How can a nanobody grip a helical surface where acidic and basic side chains mingle with small polar and greasy ones? Covering the greasy patches is favorable, but any charge that loses its water needs a new partner. That is the problem posed by this site on a DUF302 domain-containing protein from Bacillota. All structures and changes in binding described here come from computation, and none has been measured.

The target sequence is: MFDYTVTSQKSFQEAIDSLKEALISIKFGVLWELDVPGKLQEKGVQYKRNFRILEVCNPQKAKEALEADIRVGYFLPCKIVVYVKDDITQIGTIRPTTMIQMFNNTALHSFAHEVEQELIKAIDMAK

The starting nanobody is: QVQLQESGGGLVQPGGSLRLSCAASGTSISSKIMGWYRQAPGKERELVASILDDDRTGYAESVEGRFTISRDNVKNTLYLQMNSLKPEDTAMYYCRDSEYDSWGQGTQVTVSS

Predicted structure:
């Protein structure tokens, strides 16, 4: 399964707040975030769904991954999305274990599993 | 009813220290996510520190190494120890209970020479 996505009874912003609390405690910094409807409207494109993209990074893990295979940079940093669908908040990420399947490099497999478990824990704590 | 009350703010010179407290009632702070936030005038509220249900802690890059979040489950109180304070740390500081999305009233920290 390419993603891990959960529903939350929290509001859109409450879920984002809780997610950020969980992420910094597992040493994943939020490098960048995008308010999708705000950015699209700035560019003249109407889009009204609450949708936030967070790019998150554990610097030590990122360094180790890039040293194992520089092409991992095509997928870094990890992304977590928060959006509202049918009035229900969703929190999700693509699974690192799915992303590394494109590489024939076994050193990445256990590393991807470790990162995936940490992201899943953060998402589960936030929901 | 969950209630959070921050205290310990004040005026301090650069390089000084303060310890903020967040006393909780109507909920236990043990074994769940708690957080400290701050908001300076004209700025968005930002996460400063968090503590997880298993007591792992995390910090915003701007405060890492200077601030320490902790909790005392007996006193049901969350703390933020702030050392080596800088003028840019000036803000209203809030605690948050992630389970109920509850916030305190805030305590002002002012760092000025």
């Amino acid at each position: 399964m390419f993603d891990y996505t959960v529903t939350s009874q929290k509001s859109f912003q409450e879920a984002i707040d809780s997610l950020k609390e969980a992420l910094i405690s597992i040493k994943f910094g939020v490098l960048w975030e995008l308010d999708v409807p705000g950015k699209l409207q700035e560019k003249g494109v109407q889009y009204k769904r609450n949708f936030r993209i967070l790019e998150v990074c554990n610097p030590q893990k990122a360094k180790e991954a890039l040293e194992a295979d520089i092409r991992v940079g095509y997928f870094l940093p990890c992304k977590i999305v928060v959006y509202v669908k049918d009035d229900i908040t969703q929190i999700g990420t693509i699974r690192p274990t799915t992303m590394i399947q494109m590489f024939n490099n076994t050193a990445l497999h256990s590393f991807a599993h470790e990162v995936e478990q940490e992201l899943i824990k953060a998402i589960d704590m936030a929901k | 009813q969950v209630q959070l009350q921050e205290s310990g703010g004040g005026l301090v010179q650069p390089g000084g220290s303060l310890r903020l407290s967040c006393a909780a009632s109507g909920t236990s702070i043990s074994s769940k996510i708690m957080g400290w936030y701050r908001q300076a005038p004209g700025k968005e509220r930002e996460l400063v520190a968090s503590i997880l249900d298993d007591d792992r802690t995390g910090y915003a890059e701007s405060v890492e190494g200077r601030f320490t979040i902790s909790r005392d489950n007996v006193k049901n109180t969350l703390y933020l120890q702030m050392n080596s304070l800088k003028p840019e740390d000036t803000a209203m500081y809030y605690c948050r209970d992630s389970e109920y999305d509850s916030w305190g009233q805030g305590t002002q920290v002012t760092v000025s020479s």

Residues are numbered sequentially along each chain, without an antibody scheme. Every edit is to the binder, and each variant is compared with the working design, the best one so far.

In CDR2, Leu52 rests against the target's Ala22, Ser25 and Met125. Would Leu52→Tyr be likely to compromise the binder's hold? Yes, the hold is predicted to weaken. The variant finds no dependable placement on the target, so its contacts cannot be read. Perhaps a long, rigid ring with a hydroxyl tip fits poorly where a branched aliphatic chain sat. Leucine stays.

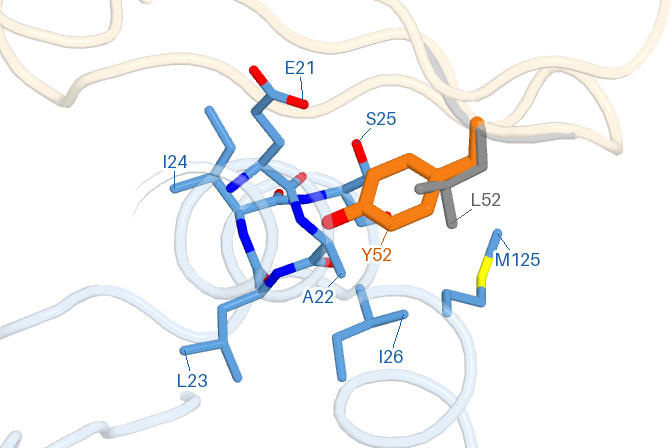
Leu52→Tyr overlaid on the earlier design's pose near target Ala22, Ser25 and Met125, with the old side chain gray, the new one orange and target residues blue. In every panel, a dashed line is a polar contact in that particular model; the text counts only contacts that most of the models share.

Asp101, in CDR3, touches the target's Glu14 and lies close to the negative charges of both Glu14 and Asp17. What is the binding consequence of Asp101→Gly? Enhanced binding is predicted. Glycine only grazes Glu14, and the likely benefit is relief from repulsion, since a carboxylate no longer faces an acidic patch. This variant becomes the working design.

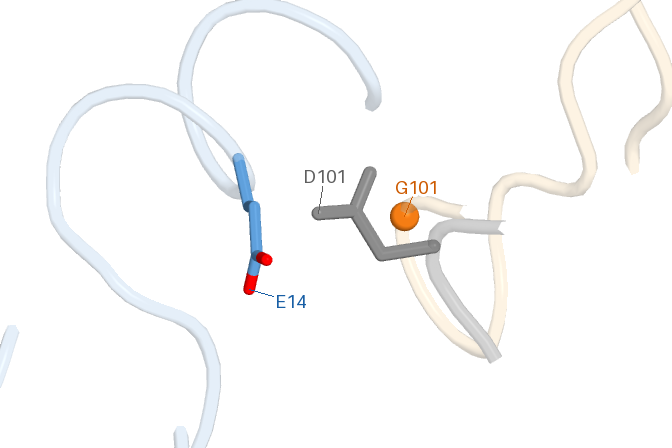
Asp101→Gly beside target Glu14.

With Gly101 in place, Leu52 still lies against the target's Ala22, Ser25 and Met125. Might Leu52→Tyr be expected to bind more poorly in this background? Yes, much poorer binding is expected, again without a reliable bound arrangement. Removing a charge in CDR3 apparently does nothing to accommodate tyrosine in CDR2, and the edit is dropped.

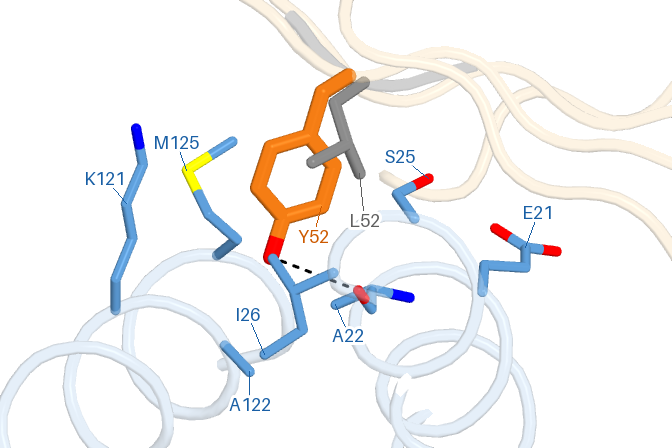
Leu52→Tyr among target residues including Ala22, Ser25, Lys121 and Met125.

Ile33 of CDR1 covers the target's Glu21, Ala22 and Met125. Ser50 of CDR2 hydrogen-bonds to Ser25 and the backbone of Glu21. Arg96 of CDR3 forms a salt bridge with Glu21, touches Asp17, and hydrogen-bonds to Ser18 and the Glu14 backbone. Is binding worse or better with Ile33→Tyr + Ser50→Lys + Arg96→Ala? Far worse, by prediction, and no trustworthy complex emerges. Enlarging two neighbors of Glu21 while removing its charged partner could do harm in several ways, so no single edit can be blamed. None is kept.

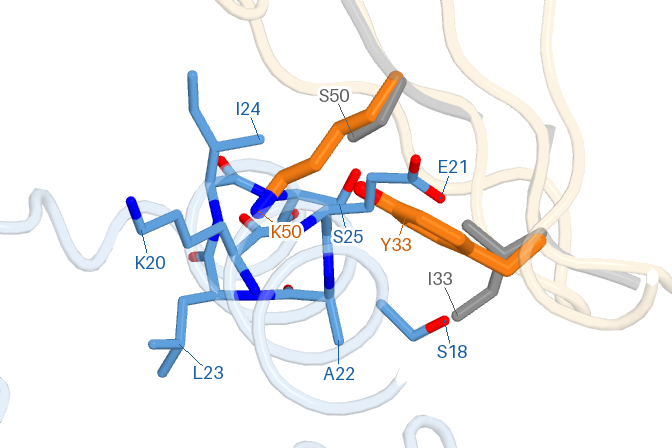
Ile33→Tyr and Ser50→Lys overlaid on the earlier design's pose, around target Ser18, Glu21, Ala22 and Ser25.

Tyr59, in CDR2, makes only glancing contact with the target's Ile24. Would Tyr59→Trp be likely to loosen the hold? Yes, a large loss is predicted, and the binder's position becomes uncertain. So faint a contact does not explain this. The bigger ring may disturb the neighboring stretch of CDR2, whose backbone bonds to the target. Tyrosine remains.

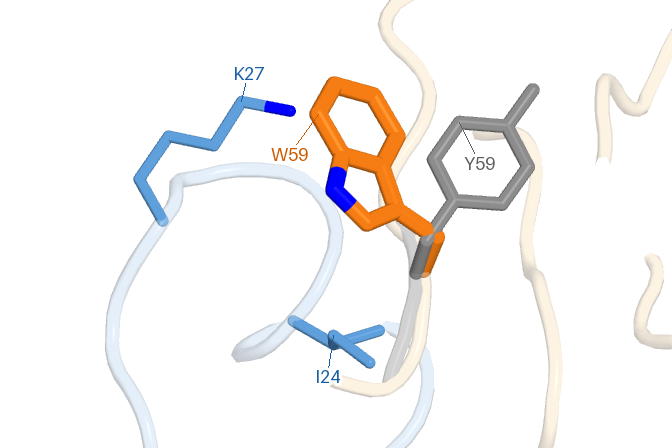
Tyr59→Trp near target Ile24 and Lys27.

Gly58 belongs to that stretch, and its backbone hydrogen-bonds to the target's Ser25. How would the effect of Gly58→Ala be summarized? As sharply reduced binding in the prediction, with no well-defined complex. Alanine has the same backbone bonding groups, which suggests that the methyl is the trouble. It may lack room, or restrict a backbone shape that glycine permits. The working design keeps glycine.

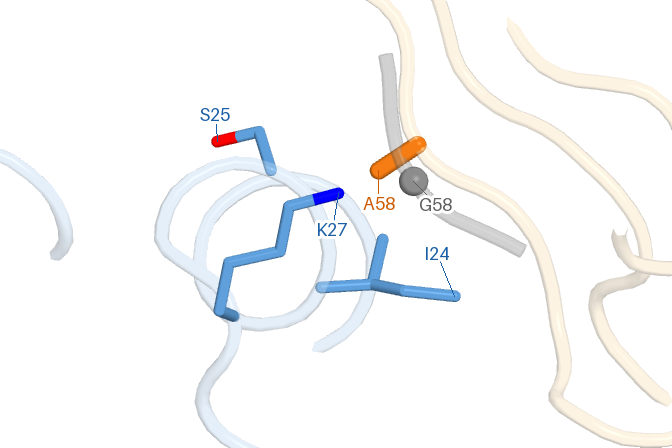
Gly58→Ala beside target Ile24, Ser25 and Lys27.

Gly35, in CDR1, has no consistent contact with the target. Might the Gly35→Ala variant be expected to bind more poorly? No, it is expected to bind far better. The new methyl meets the target's Glu21, and binder Ser98 gains a hydrogen bond to that same glutamate. Meanwhile, binder Leu47 loses touch with the target's Lys20, as does Leu52 with Met125. The methyl probably fills a small gap and helps seat Glu21 among its polar partners, and it may also stiffen the binder's strand. Ala35 joins Gly101 in the working design.

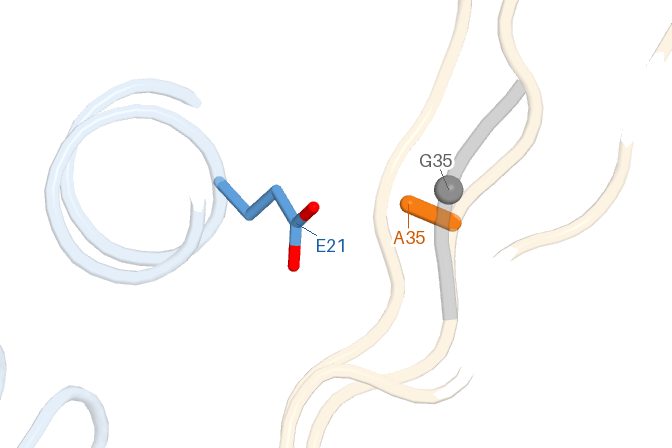
Gly35→Ala next to target Glu21.

Gly58 retains its backbone hydrogen bond to the target's Ser25 in this design. Is binding worse or better with Gly58→Tyr? It is predicted to be much worse, and the binder cannot be placed with confidence. Since a methyl and an aromatic ring both fare badly, the simplest inference is that this position works best with no side chain. Glycine is retained.

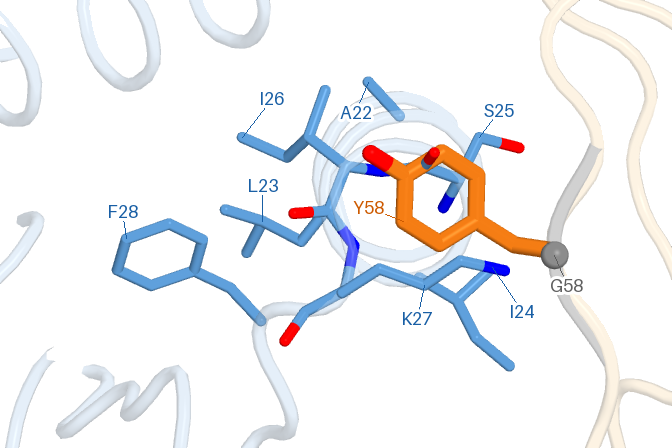
Gly58→Tyr overlaid on the earlier design's pose, near target Ile24, Ser25, Ile26 and Lys27.

Leu52 now contacts the target's Ala22 and Ser25. Its CDR2 neighbor Asp53 forms a salt bridge with Lys121 and leans on Met125, while Gly101 has no lasting contact. Would Leu52→Phe + Asp53→Thr + Gly101→Ser be likely to compromise the hold? Yes, the computed hold is weaker.

Phe52 reaches further, adding the target's Ile26, Lys121 and Met125. Thr53 keeps Met125 but lacks the salt bridge, and Ser101 touches Glu14. Elsewhere, binder Leu47, Arg56 and Arg96 gain close contact with Lys20, Ile26 and Glu21, respectively. However, Ser50 and Gly58 lose their hydrogen bonds to the target's Ser25. The wider contact seems not to repay the lost polar bonds, although the edits cannot be judged separately. All are set aside.

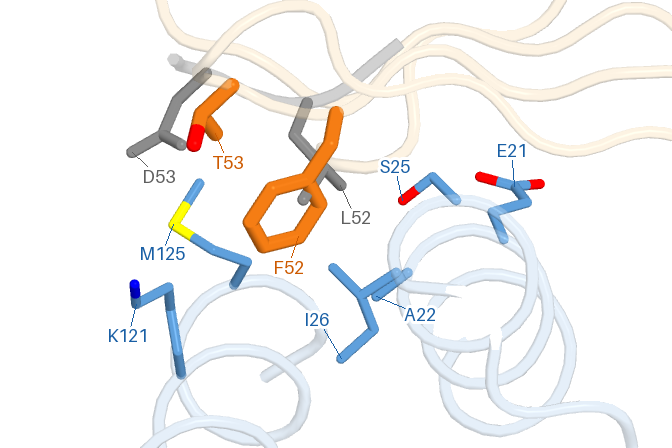
Leu52→Phe and Asp53→Thr near target Ala22, Ser25, Ile26, Lys121 and Met125.

Thr57, in CDR2, hydrogen-bonds through its backbone to Lys27 in a target loop. What does Thr57→Leu mean for binding? A large reduction is predicted. The backbone bond survives, and binder Leu47 and Leu52 regain contact with the target's Lys20 and Met125, but Asp53 loses its salt bridge to Lys121. These changes only partly explain so large a drop. Threonine, branched close to the backbone, may hold CDR2 in a shape that leucine does not. It stays.

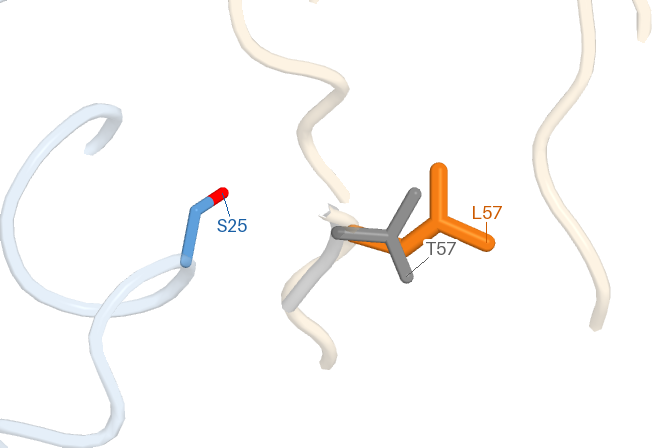
Thr57→Leu near target Ser25.

Arg96 hydrogen-bonds to the target's Ser18 and pairs its charge with Glu21. Might Arg96→Trp be expected to bind more poorly? Yes, far poorer binding is expected, and the modelled complex is unreliable. An indole offers surface but no positive charge, so Glu21 presumably loses an important partner and must accommodate a bulky ring too. Arginine is kept.

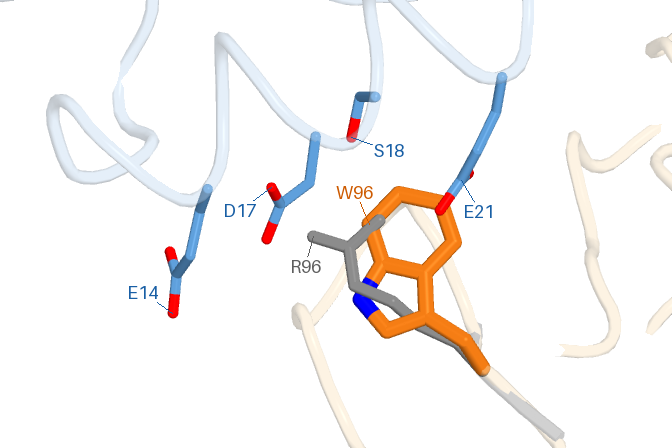
Arg96→Trp overlaid on the earlier design's pose, facing target Glu14, Asp17, Ser18 and Glu21.

In CDR1, Lys32 just brushes the target's Met125, and Ile33 lies over Glu21, Ala22 and Met125. In CDR3, Glu99 skims the target's Lys10. Is binding worse or better with Lys32→Arg + Ile33→Gln + Glu99→Lys? Better, according to the prediction.

Gln33 preserves isoleucine's contacts and adds hydrogen bonds to Glu21 and the Ser18 backbone. Arg32 makes no steady contact, Lys99 still only skims Lys10, and binder Ser98 gives up a backbone hydrogen bond to Lys10. Glutamine is the most plausible source of the gain, because its amide suits the polar groups that isoleucine could not satisfy. It is not tested alone, however, and the change of charge at 99 could also matter. All three edits enter the working design.

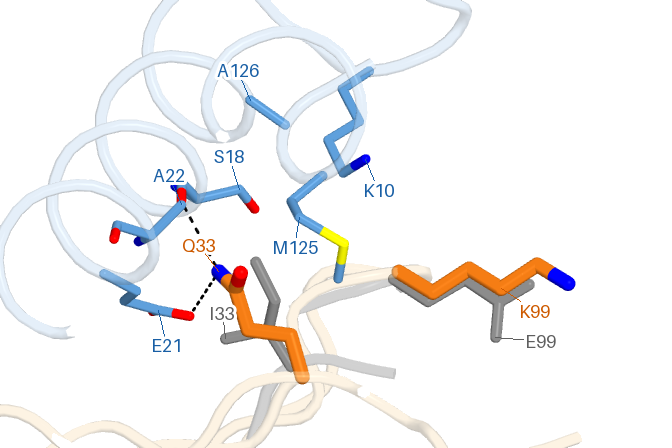
Ile33→Gln and Glu99→Lys with target Lys10, Ser18, Glu21, Ala22 and Met125.

Gln33 and Arg96 now both bond to the target's Ser18 and Glu21, while Asp53 pairs with Lys121 and touches Met125. Would Gln33→Ser + Asp53→Val + Arg96→Trp be likely to undermine the hold? Yes, it is predicted to weaken greatly, with no credible docking. Serine probably lacks glutamine's reach, and valine cannot form a salt bridge. Yet Arg96→Trp is already very damaging alone, so little can be concluded about the other edits. The working design is unchanged.

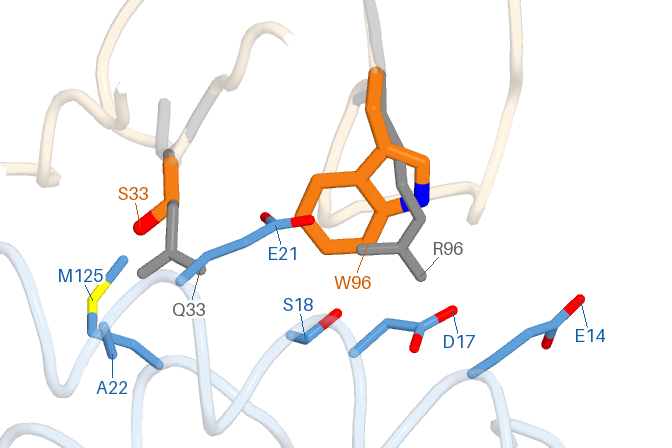
Gln33→Ser and Arg96→Trp overlaid on the earlier design's pose, near target Glu14, Ser18, Glu21 and Met125.

While Gln33 and Arg96 engage the target's Ser18 and Glu21, Arg56 of CDR2 sits near the like charge of Lys121. What is the binding consequence of Gln33→Lys + Arg56→Ile + Arg96→Tyr? Greatly reduced binding is predicted, and the binder's placement is unresolved. Any relief of repulsion at 56, or any charge supplied by Lys33, seems insufficient. Losing Arg96 is a likely cause, though this combination cannot establish it. The edits are discarded.

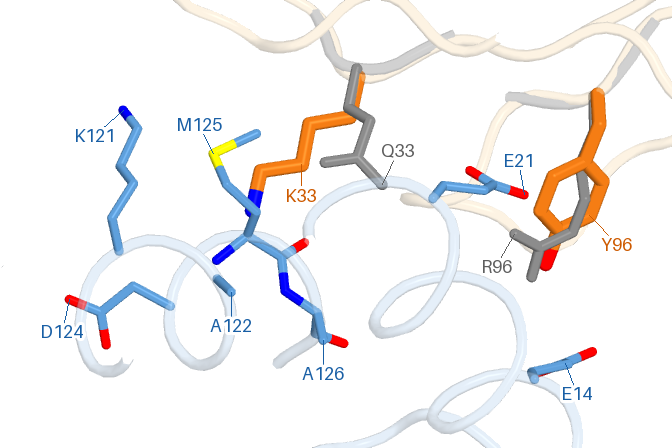
Gln33→Lys and Arg96→Tyr overlaid on the earlier design's pose, with target Glu14, Glu21, Lys121 and Met125.

Leu52 continues to sit against the target's Ala22 and Ser25. Might Leu52→Lys be expected to bind more poorly? Yes, much more poorly in the prediction. Lysine touches Ser25 and Ile26 but leaves Ala22. Binder Gln33 also loses its hydrogen bond to Glu21, and Asp53 its salt bridge to Lys121. A positive charge probably suits this largely nonpolar patch near Lys121 badly. Together with the aromatic variants, this suggests a preference for a moderately sized aliphatic side chain, and leucine remains.

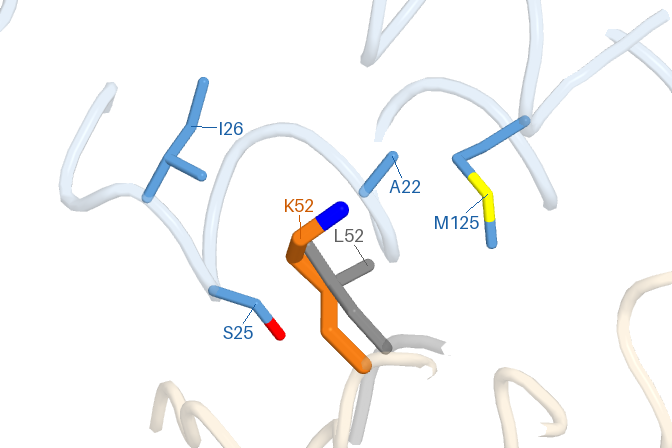
Leu52→Lys beside target Ala22, Ser25, Ile26 and Met125.

Ser50 nestles against the target's Glu21 and Ile24, hydrogen-bonding to Ser25 and the Glu21 backbone. Is binding worse or better with Ser50→Asp? The computed result is far worse, with no convincing bound structure. Aspartate is larger, cannot ordinarily donate a side-chain hydrogen bond, and would bring negative charge close to Glu21. With the earlier lysine-containing variant also faring badly, a small neutral hydroxyl appears to suit this spot. Serine stays.

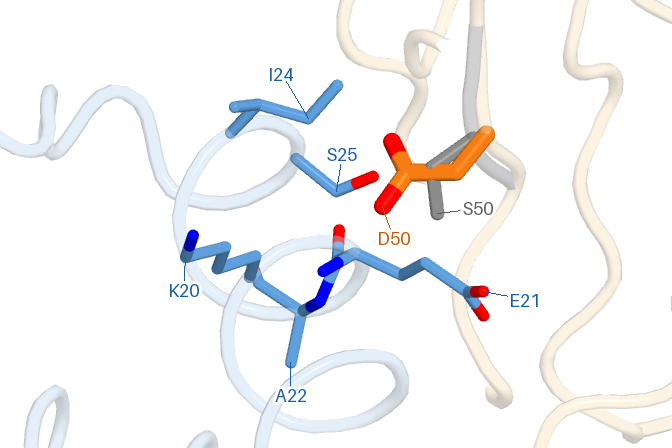
Ser50→Asp overlaid on the earlier design's pose, near target Lys20, Glu21, Ile24 and Ser25.

The best design overall therefore carries Lys32→Arg + Ile33→Gln + Gly35→Ala + Glu99→Lys + Asp101→Gly. Its interface is modelled with confidence, and it is predicted to bind far better than the starting nanobody.

Its sequence is: QVQLQESGGGLVQPGGSLRLSCAASGTSISSRQMAWYRQAPGKERELVASILDDDRTGYAESVEGRFTISRDNVKNTLYLQMNSLKPEDTAMYYCRDSKYGSWGQGTQVTVSS

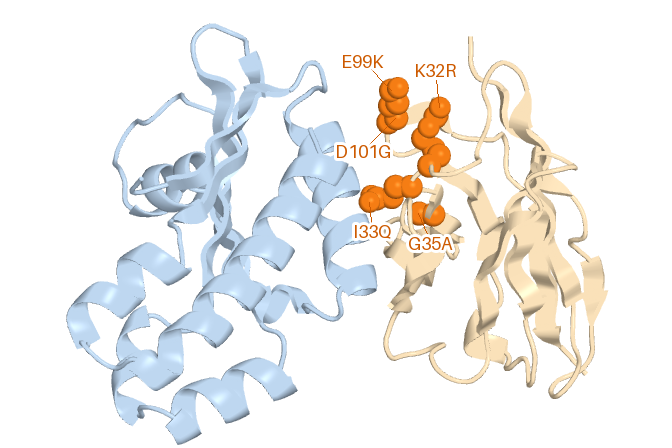
The whole final complex, with the target pale blue, the binder pale orange and side chains that differ from the start as orange spheres.

For this target, the predictions favor a close-fitting polar cradle around its Glu21. The binder supplies a positive charge from Arg96, hydrogen bonds from Tyr37 and Ser98, and a small methyl from Ala35. Gln33 adds an amide, though its benefit is seen only alongside other edits. These residues also engage the target's Ser18, through Gln33, Arg96 and Ser98.

Further along the helix, the predictions favor small Ser50 and bare Gly58 bonding to the target's Ser25, with aliphatic Leu52 over Ala22 and framework Leu47 against Lys20 and Ile24. Keeping Thr57 and Tyr59 is favored as well, and an acidic residue at 53 appears useful opposite the target's Lys121.

They disfavor an acid at binder position 101 facing the target's Glu14 and Asp17, a charge at 50, a ring or lysine at 52, an added side chain at 58, and the replacement of Arg96. Extra bulk looks helpful where it fills a gap and leaves the hydrogen bonds and salt bridges around it intact.